The starting design is an antibody Fv whose light chain lies across a helical face of its target, the phage gp6-like head-tail connector protein, while its heavy chain reaches the neighbouring loops. Every structure and outcome here comes from structure prediction, with no binding measured in the laboratory.

Target: MWYPAKVTTAATAEPVTLDDVKRRLRVDFADEDVDIELMIASARDHAEKYCNVLFAEQTVELKCDCWGDLARLPVAPVSSVTSIAYVDTDGATQTLAADAYEQRLEGLEPAIVLAYGKQWPAIRSGSRITVTAVAGYEEAPPAVKHALLLFIADAYGTRENSKVDDWTALDALLCNFRRG

Starting design, numbered sequentially along each chain: VH: QVQLTESGPGLVAPSQSLSITCTVSGFSLTRYDVHWVRQPPGKGLEWLVVIYYDGGTAYNSALKSRLSISKDNSKSQVFLKMNSLQTDDTAMYYCARLRGPNYWGQGTTLTVSS VL: DIELTQSPATLSVTPGDSVSLSCRASQSIYFLLHWYQQKSHESPRLLIKYASALMSGIPSRFSGSGSGTDFTLSINSVETEDFGMYFCQQSASSRYTFGGGTKLEIK

The predicted pose of the binder on its target:
Amino acid sequence: MWYPAKVTTAATAEPVTLDDVKRRLRVDFADEDVDIELMIASARDHAEKYCNVLFAEQTVELKCDCWGDLARLPVAPVSSVTSIAYVDTDGATQTLAADAYEQRLEGLEPAIVLAYGKQWPAIRSGSRITVTAVAGYEEAPPAVKHALLLFIADAYGTRENSKVDDWTALDALLCNFRRG
Amino acid sequence: QVQLTESGPGLVAPSQSLSITCTVSGFSLTRYDVHWVRQPPGKGLEWLVVIYYDGGTAYNSALKSRLSISKDNSKSQVFLKMNSLQTDDTAMYYCARLRGPNYWGQGTTLTVSS
Amino acid sequence: DIELTQSPATLSVTPGDSVSLSCRASQSIYFLLHWYQQKSHESPRLLIKYASALMSGIPSRFSGSGSGTDFTLSINSVETEDFGMYFCQQSASSRYTFGGGTKLEIK
Repeated sequence: MWYPAKVTTAATAEPVTLDDVKRRLRVDFADEDVDIELMIASARDHAEKYCNVLFAEQTVELKCDCWGDLARLPVAPVSSVTSIAYVDTDGATQTLAADAYEQRLEGLEPAIVLAYGKQWPAIRSGSRITVTAVAGYEEAPPAVKHALLLFIADAYGTRENSKVDDWTALDALLCNFRRG
Repeated sequence: QVQLTESGPGLVAPSQSLSITCTVSGFSLTRYDVHWVRQPPGKGLEWLVVIYYDGGTAYNSALKSRLSISKDNSKSQVFLKMNSLQTDDTAMYYCARLRGPNYWGQGTTLTVSS
Repeated sequence: DIELTQSPATLSVTPGDSVSLSCRASQSIYFLLHWYQQKSHESPRLLIKYASALMSGIPSRFSGSGSGTDFTLSINSVETEDFGMYFCQQSASSRYTFGGGTKLEIK
């Protein structure tokens, strides 16, 4: 079983820029820049929860109970697994040798599998395995960026062309990026 | 500094009309929308209407036939009018700027009583 | 119109307790939910914007979470100044609506 992911290095950029959003909104003043930045972050968070996918690249620490859990990582996409740590039967923290496993990171179903001819080491009963990984799209897909801009435009201005009915179309833009 | 101040008649008889003025300072009505919200005594908040920076409007659908809103950008004033008042229109009436930083007036009480 | 249902209607707690207030929308409003505090004889005060964004000057013991239809305002270690009314409000439609409110009171 997987525990909630911990972000250890936050994303340095949002999927859409403040300037792109302001251009879409036709806003030419700075008075609302902070509020627009909050909208960007909230729209990304919403899309991430809807899709169960990270749309900004970040470093995460992932904890699970057993080696079998590695067959399906709890976040996607994953570009790399930096390390796997465990607690041995003597209570010491160990780092799993990189040649003991293979990273199967293509698409939205990332997995870590045992390398041919290797064995998982014994772990202390009740301890957790810690996976450190780089996760999230380096650059969000164009359809996701478009959906974010539409969410923010609706949040900002609730005028013509920002009606609730258009939100079904926004869900349709995101559905191809949903995990599970 | 941003301020909104409501002024209204206080006491009005049933079937008459309400006129409330919101006077704003610290921002331009050509750049920000203004909303009206009311709160009956001991009850929750009810959104009434918005006038957008460009003069467009949107109304609470249940009250649309009785409400009108207008503004004078040069005087920094927004005007709310409500017709055919009844006792259940008794409430505190607020004007507010809700997009961007959120600012509320202190409110003005309207009592509709014979 | 989009209906917001707040629960519980009243929440009685001792200072120092941690509490959660619920707001449920009749349809998805994505992240477009905002939380207000209102003390007696005062105008509403915005606490949280866009479901989770804490407003400047609001104590960090307040936090918001949720997306879609189910939203939560959390107060970690309630202080005596926190007692009062709490309202959620949606901006997903051009016609805004408020929830009915939750009263936070001393036990």

Light Tyr30, Phe31 and Leu32 cover a largely hydrophobic patch that includes target His46, Phe151, Ala155 and Trp167. Light Tyr50 lies along target Asp35, Leu38, Met39 and Ser42. Salt bridges join light Lys49 to target Asp35, heavy Arg31 to target Asp31, and heavy Asp54 to target Arg159.

The first design combines heavy Y52W with light A92E, and predicted affinity increases. Heavy Tyr52 rested on target Arg159; tryptophan keeps that contact, extends to Thr158 and hydrogen bonds to its backbone. Light Ala92 only grazed target Trp167, and the glutamate sits near target Asp154, a potentially repulsive pairing. Light Ser94 trades packing on target Thr158 for a hydrogen bond to Glu160, and light Leu32 leaves target Trp167. Neither change can be credited alone, and both carry forward.

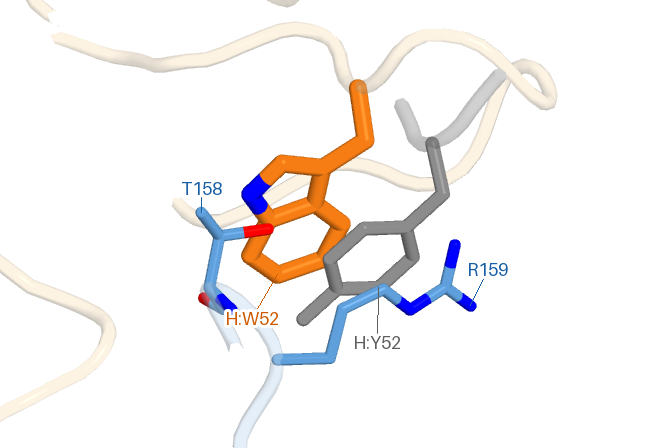
Heavy Y52W beside target Thr158 and Arg159, with the old side chain gray, the new one orange and target residues blue. The close-ups each come from a single predicted structure, whose polar contacts are dashed; only those that persist from model to model count as bonds in the text.

Heavy W52Y with light F31K and S94Y is predicted to weaken binding sharply. Light Phe31 was nestled among target Ser42, Ala43, His46, Phe151 and Ala155, heavy Trp52 held the Thr158 backbone, and light Ser94 bonded to target Glu160. The variant has no reliable placement, so its contacts are unknown, but burying a lysine charge in that pocket is a plausible cost.

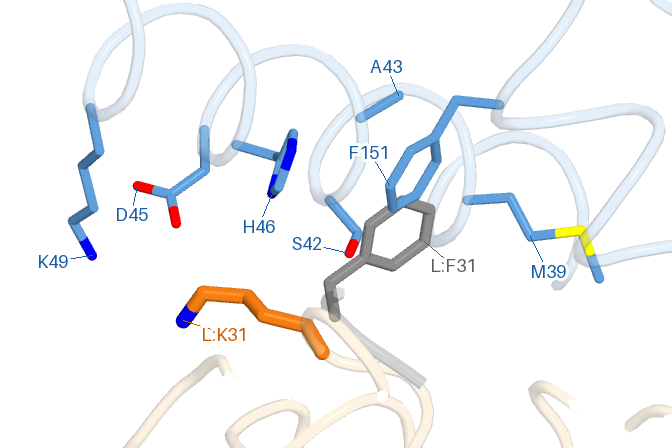
Light F31K among target Ser42, Ala43, His46 and Phe151.

With heavy Y32N and light Y30W and A53V, predicted affinity decreases steeply. Heavy Tyr32 only brushed target Asp31 and Glu32, whereas light Tyr30 packed against target His46 and Trp167, and light Ala53 against target Leu38. No convincing complex emerges. The larger side chains may crowd either light-chain site.

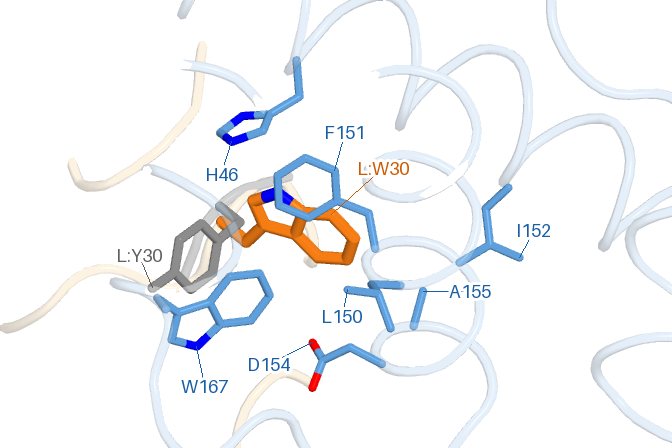
Light Y30W, overlaid on the earlier pose, near target His46, Phe151 and Trp167.

Heavy D54Q and R99N, together with light S52Q, are predicted to weaken binding greatly. Heavy Asp54 paired with target Arg159, while heavy Arg99 paired with target Glu32 and bonded to the Tyr156 backbone. Light Ser52 hardly met the target. The new arrangement is unresolved, but neutral amides cannot form those salt bridges, which may explain the loss.

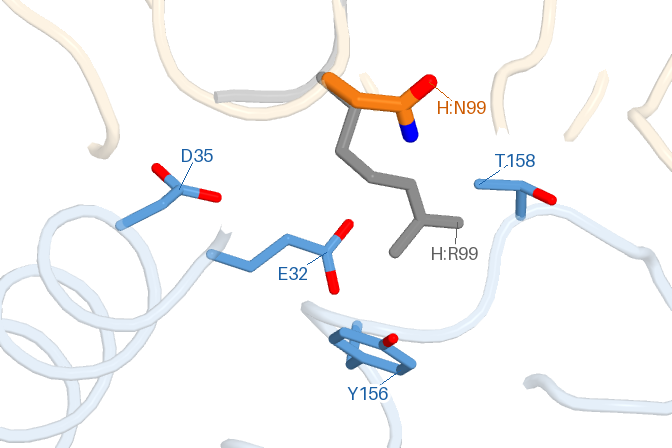
Heavy R99N, overlaid on the earlier pose, near target Glu32 and Tyr156.

Predicted affinity also decreases markedly for heavy D54N with light L32V and A53L, which yields no dependable pose. Asparagine removes the charge facing target Arg159, valine shortens the side chain that reached target Ala155, and leucine adds bulk against target Leu38. Any of these could contribute.

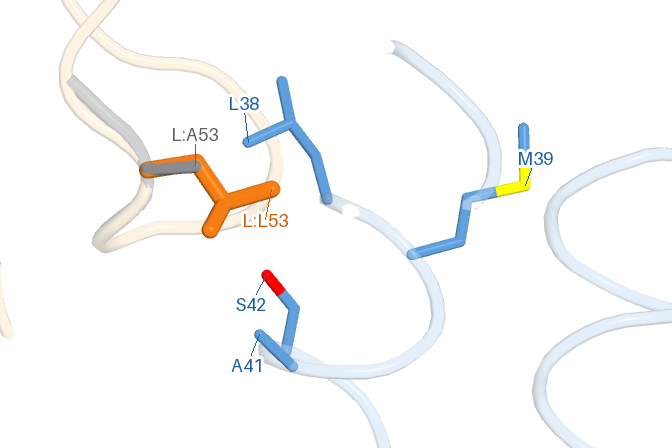
Light A53L, overlaid on the earlier pose, near target Leu38 and Ser42.

Light F31N, made alone, is predicted to weaken binding severely. The design no longer settles convincingly on the target, and here a single change is responsible. A small polar amide probably cannot replace the ring's broad contact with the pocket between target Ala43, His46, Phe151 and Ala155.

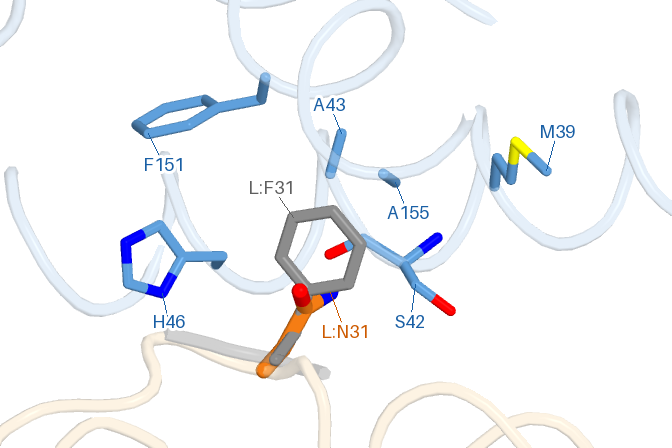
Light F31N, overlaid on the earlier pose, among target Ala43, His46, Phe151 and Ala155.

For light L32Y, A53F and S94R, predicted affinity decreases by a wide margin. Rings replace the aliphatic side chains touching target Ala155 and Leu38, and arginine replaces a serine lying against target Arg159. Crowding or charge repulsion could be involved, though the placement is too uncertain to tell.

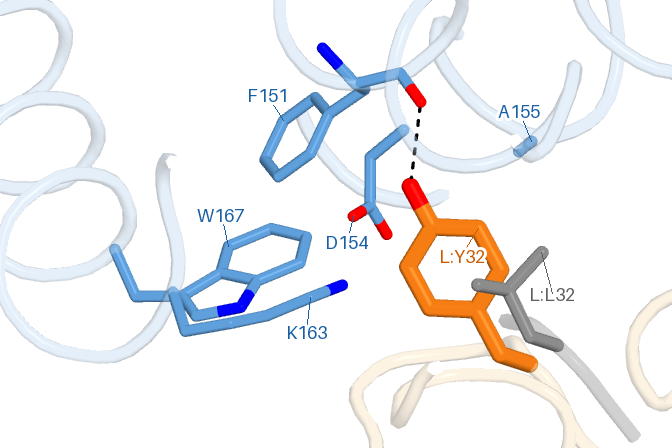
Light L32Y near target Phe151, Asp154, Ala155 and Trp167.

Pairing heavy R31Y with light S91P is predicted to weaken binding substantially. Heavy Arg31 lay on target Phe29 and paired with Asp31, and the backbone of light Ser91 bonded to target Lys163. No trustworthy pose remains. Tyrosine gives up the charge, and proline may distort the light-chain loop.

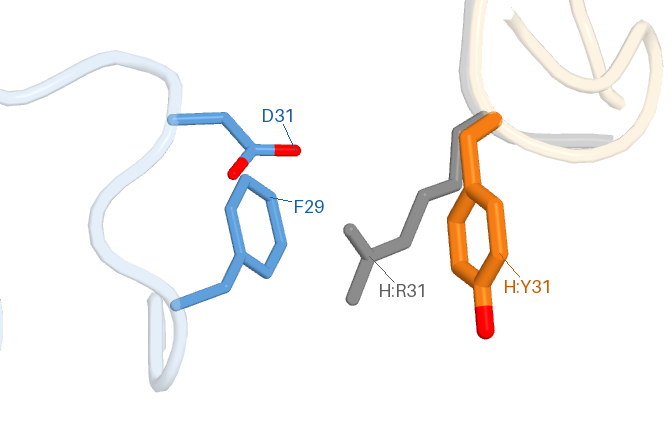
Heavy R31Y, overlaid on the earlier pose, beside target Phe29 and Asp31.

With light Y30F alone, predicted affinity increases. Tyrosine packed on target His46 and Trp167 and hydrogen bonded to the latter. Phenylalanine loses that bond but keeps both packing partners and adds target Phe151, while light Tyr50 loses its packing on target Ser42. Shedding the hydroxyl seems to let the ring fit this aromatic patch better. The change joins heavy Y52W and light A92E in the best design so far.

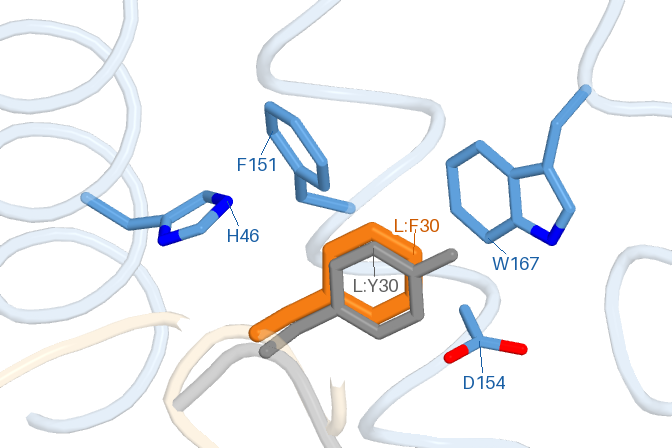
Light Y30F beside target His46, Phe151, Asp154 and Trp167.

Light F31P with L32Y is predicted to weaken binding drastically, leaving no credible placement. Proline takes the aromatic ring out of the pocket by target Phe151 and constrains the backbone, while tyrosine enlarges the side chain facing target Ala155. Either could disturb how this loop sits.

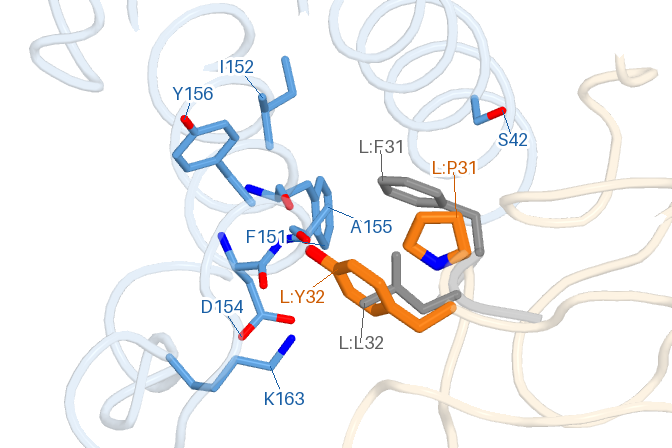
Light F31P and L32Y, overlaid on the earlier pose, near target Ser42, Phe151 and Ala155.

Predicted affinity decreases greatly when heavy G100S accompanies light F31M and Y50L. Heavy Gly100 only skimmed target Asp35, but light Tyr50 hydrogen bonded to it and covered target Leu38 and Met39. Leucine lacks that hydroxyl, and methionine lacks the flat ring that filled the light Phe31 pocket. With the pose unresolved, these remain possible explanations.

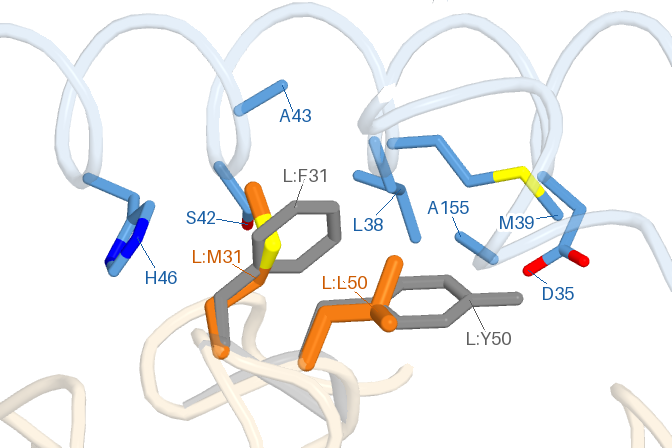
Light F31M and Y50L, overlaid on the earlier pose, near target Asp35, Leu38, Met39 and His46.

Heavy W52F and D54T with light F31H are predicted to weaken binding considerably, again without a reliable complex. Phenylalanine cannot donate tryptophan's hydrogen bond to target Thr158, and threonine cannot form a salt bridge with target Arg159. Histidine keeps a ring at light position 31, but a smaller, more polar one.

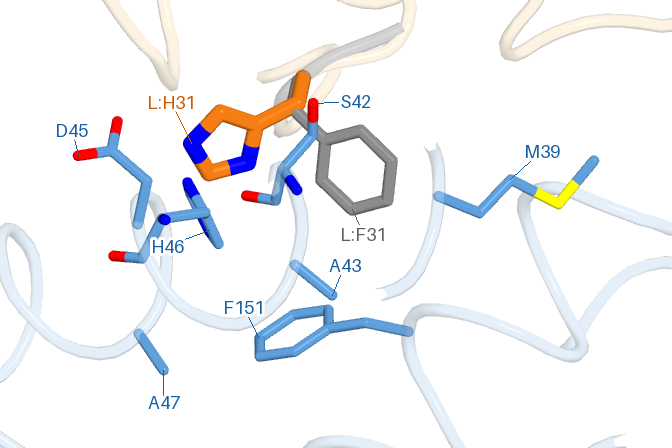
Light F31H, overlaid on the earlier pose, among target Ser42, Ala43, His46 and Phe151.

Combining heavy W52Y, Y53T and L98F is predicted to strengthen binding. Restored heavy Tyr52 packs on target Arg159 but gives up tryptophan's contacts with Thr158. Heavy position 53 loses a faint touch on target Arg159, and heavy position 98 has no persistent target contact before or after. The contacts do not explain the gain, though they show that the tryptophan is dispensable in this combination. All three changes enter the best design so far.

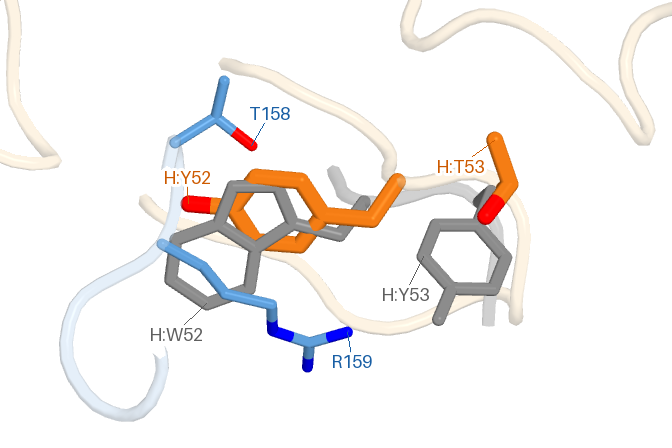
Heavy W52Y and Y53T near target Thr158 and Arg159.

With light F30M and Y50H, predicted affinity decreases sharply. Methionine retains the packing on target His46, Phe151 and Trp167 and adds Asp154. Histidine keeps target Met39 and Ser42 but loses Asp35, Leu38 and both of tyrosine's hydrogen bonds. Light Ala53 also leaves target Leu38, although light Ser94 gains a bond to target Glu160. The losses point toward Y50H, but it is not tested alone.

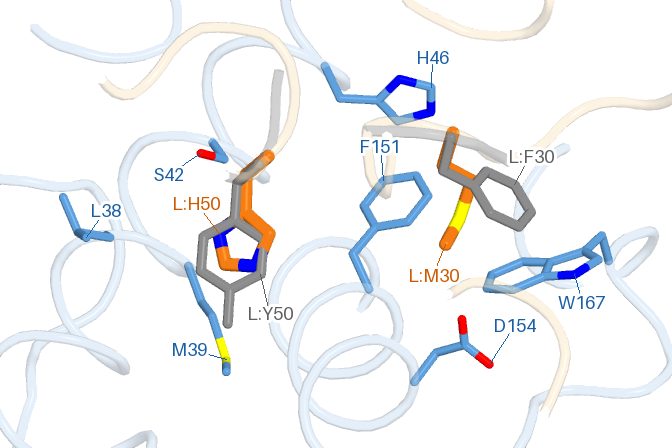
Light F30M and Y50H near target Leu38, Met39, Ser42, His46, Phe151 and Trp167.

The best design overall carries heavy Y53T and L98F and light Y30F and A92E, with heavy position 52 back at tyrosine. Its predicted binding is much stronger than the starting design's, though the modelled interface is only moderately certain.

Final design: VH: QVQLTESGPGLVAPSQSLSITCTVSGFSLTRYDVHWVRQPPGKGLEWLVVIYTDGGTAYNSALKSRLSISKDNSKSQVFLKMNSLQTDDTAMYYCARFRGPNYWGQGTTLTVSS VL: DIELTQSPATLSVTPGDSVSLSCRASQSIFFLLHWYQQKSHESPRLLIKYASALMSGIPSRFSGSGSGTDFTLSINSVETEDFGMYFCQQSESSRYTFGGGTKLEIK

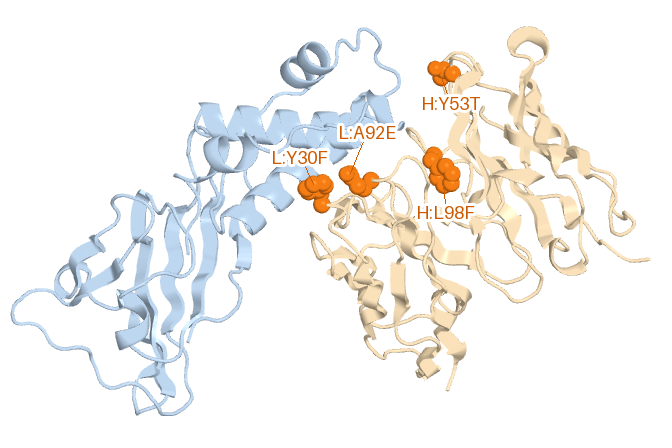
The final complex, with the target pale blue, the binder pale orange and side chains that differ from the start as orange spheres.

Against this target, the predictions favor hydrophobic rings on the patch around target His46, Phe151 and Trp167. The firmest evidence is for phenylalanine at light positions 30 and 31: it outperforms tyrosine at 30, and every design replacing it at 31 fares much worse, including asparagine alone.

The other preferences are inferred from contacts and combined changes. They favor light Tyr50 to cover target Leu38 and Met39 while bonding to Asp35, light Leu32 against target Ala155, and a small light Ala53 beside target Leu38. Either tyrosine or tryptophan at heavy position 52 can lie on target Arg159. Around these, the predictions favor complementary charges: heavy Arg31, Arg99 and Asp54 facing target Asp31, Glu32 and Arg159 respectively, and light Lys49 facing target Asp35. They argue against putting a polar side chain in the light Phe31 pocket, adding bulk at light positions 32 and 53, or neutralizing the heavy chain's salt bridges.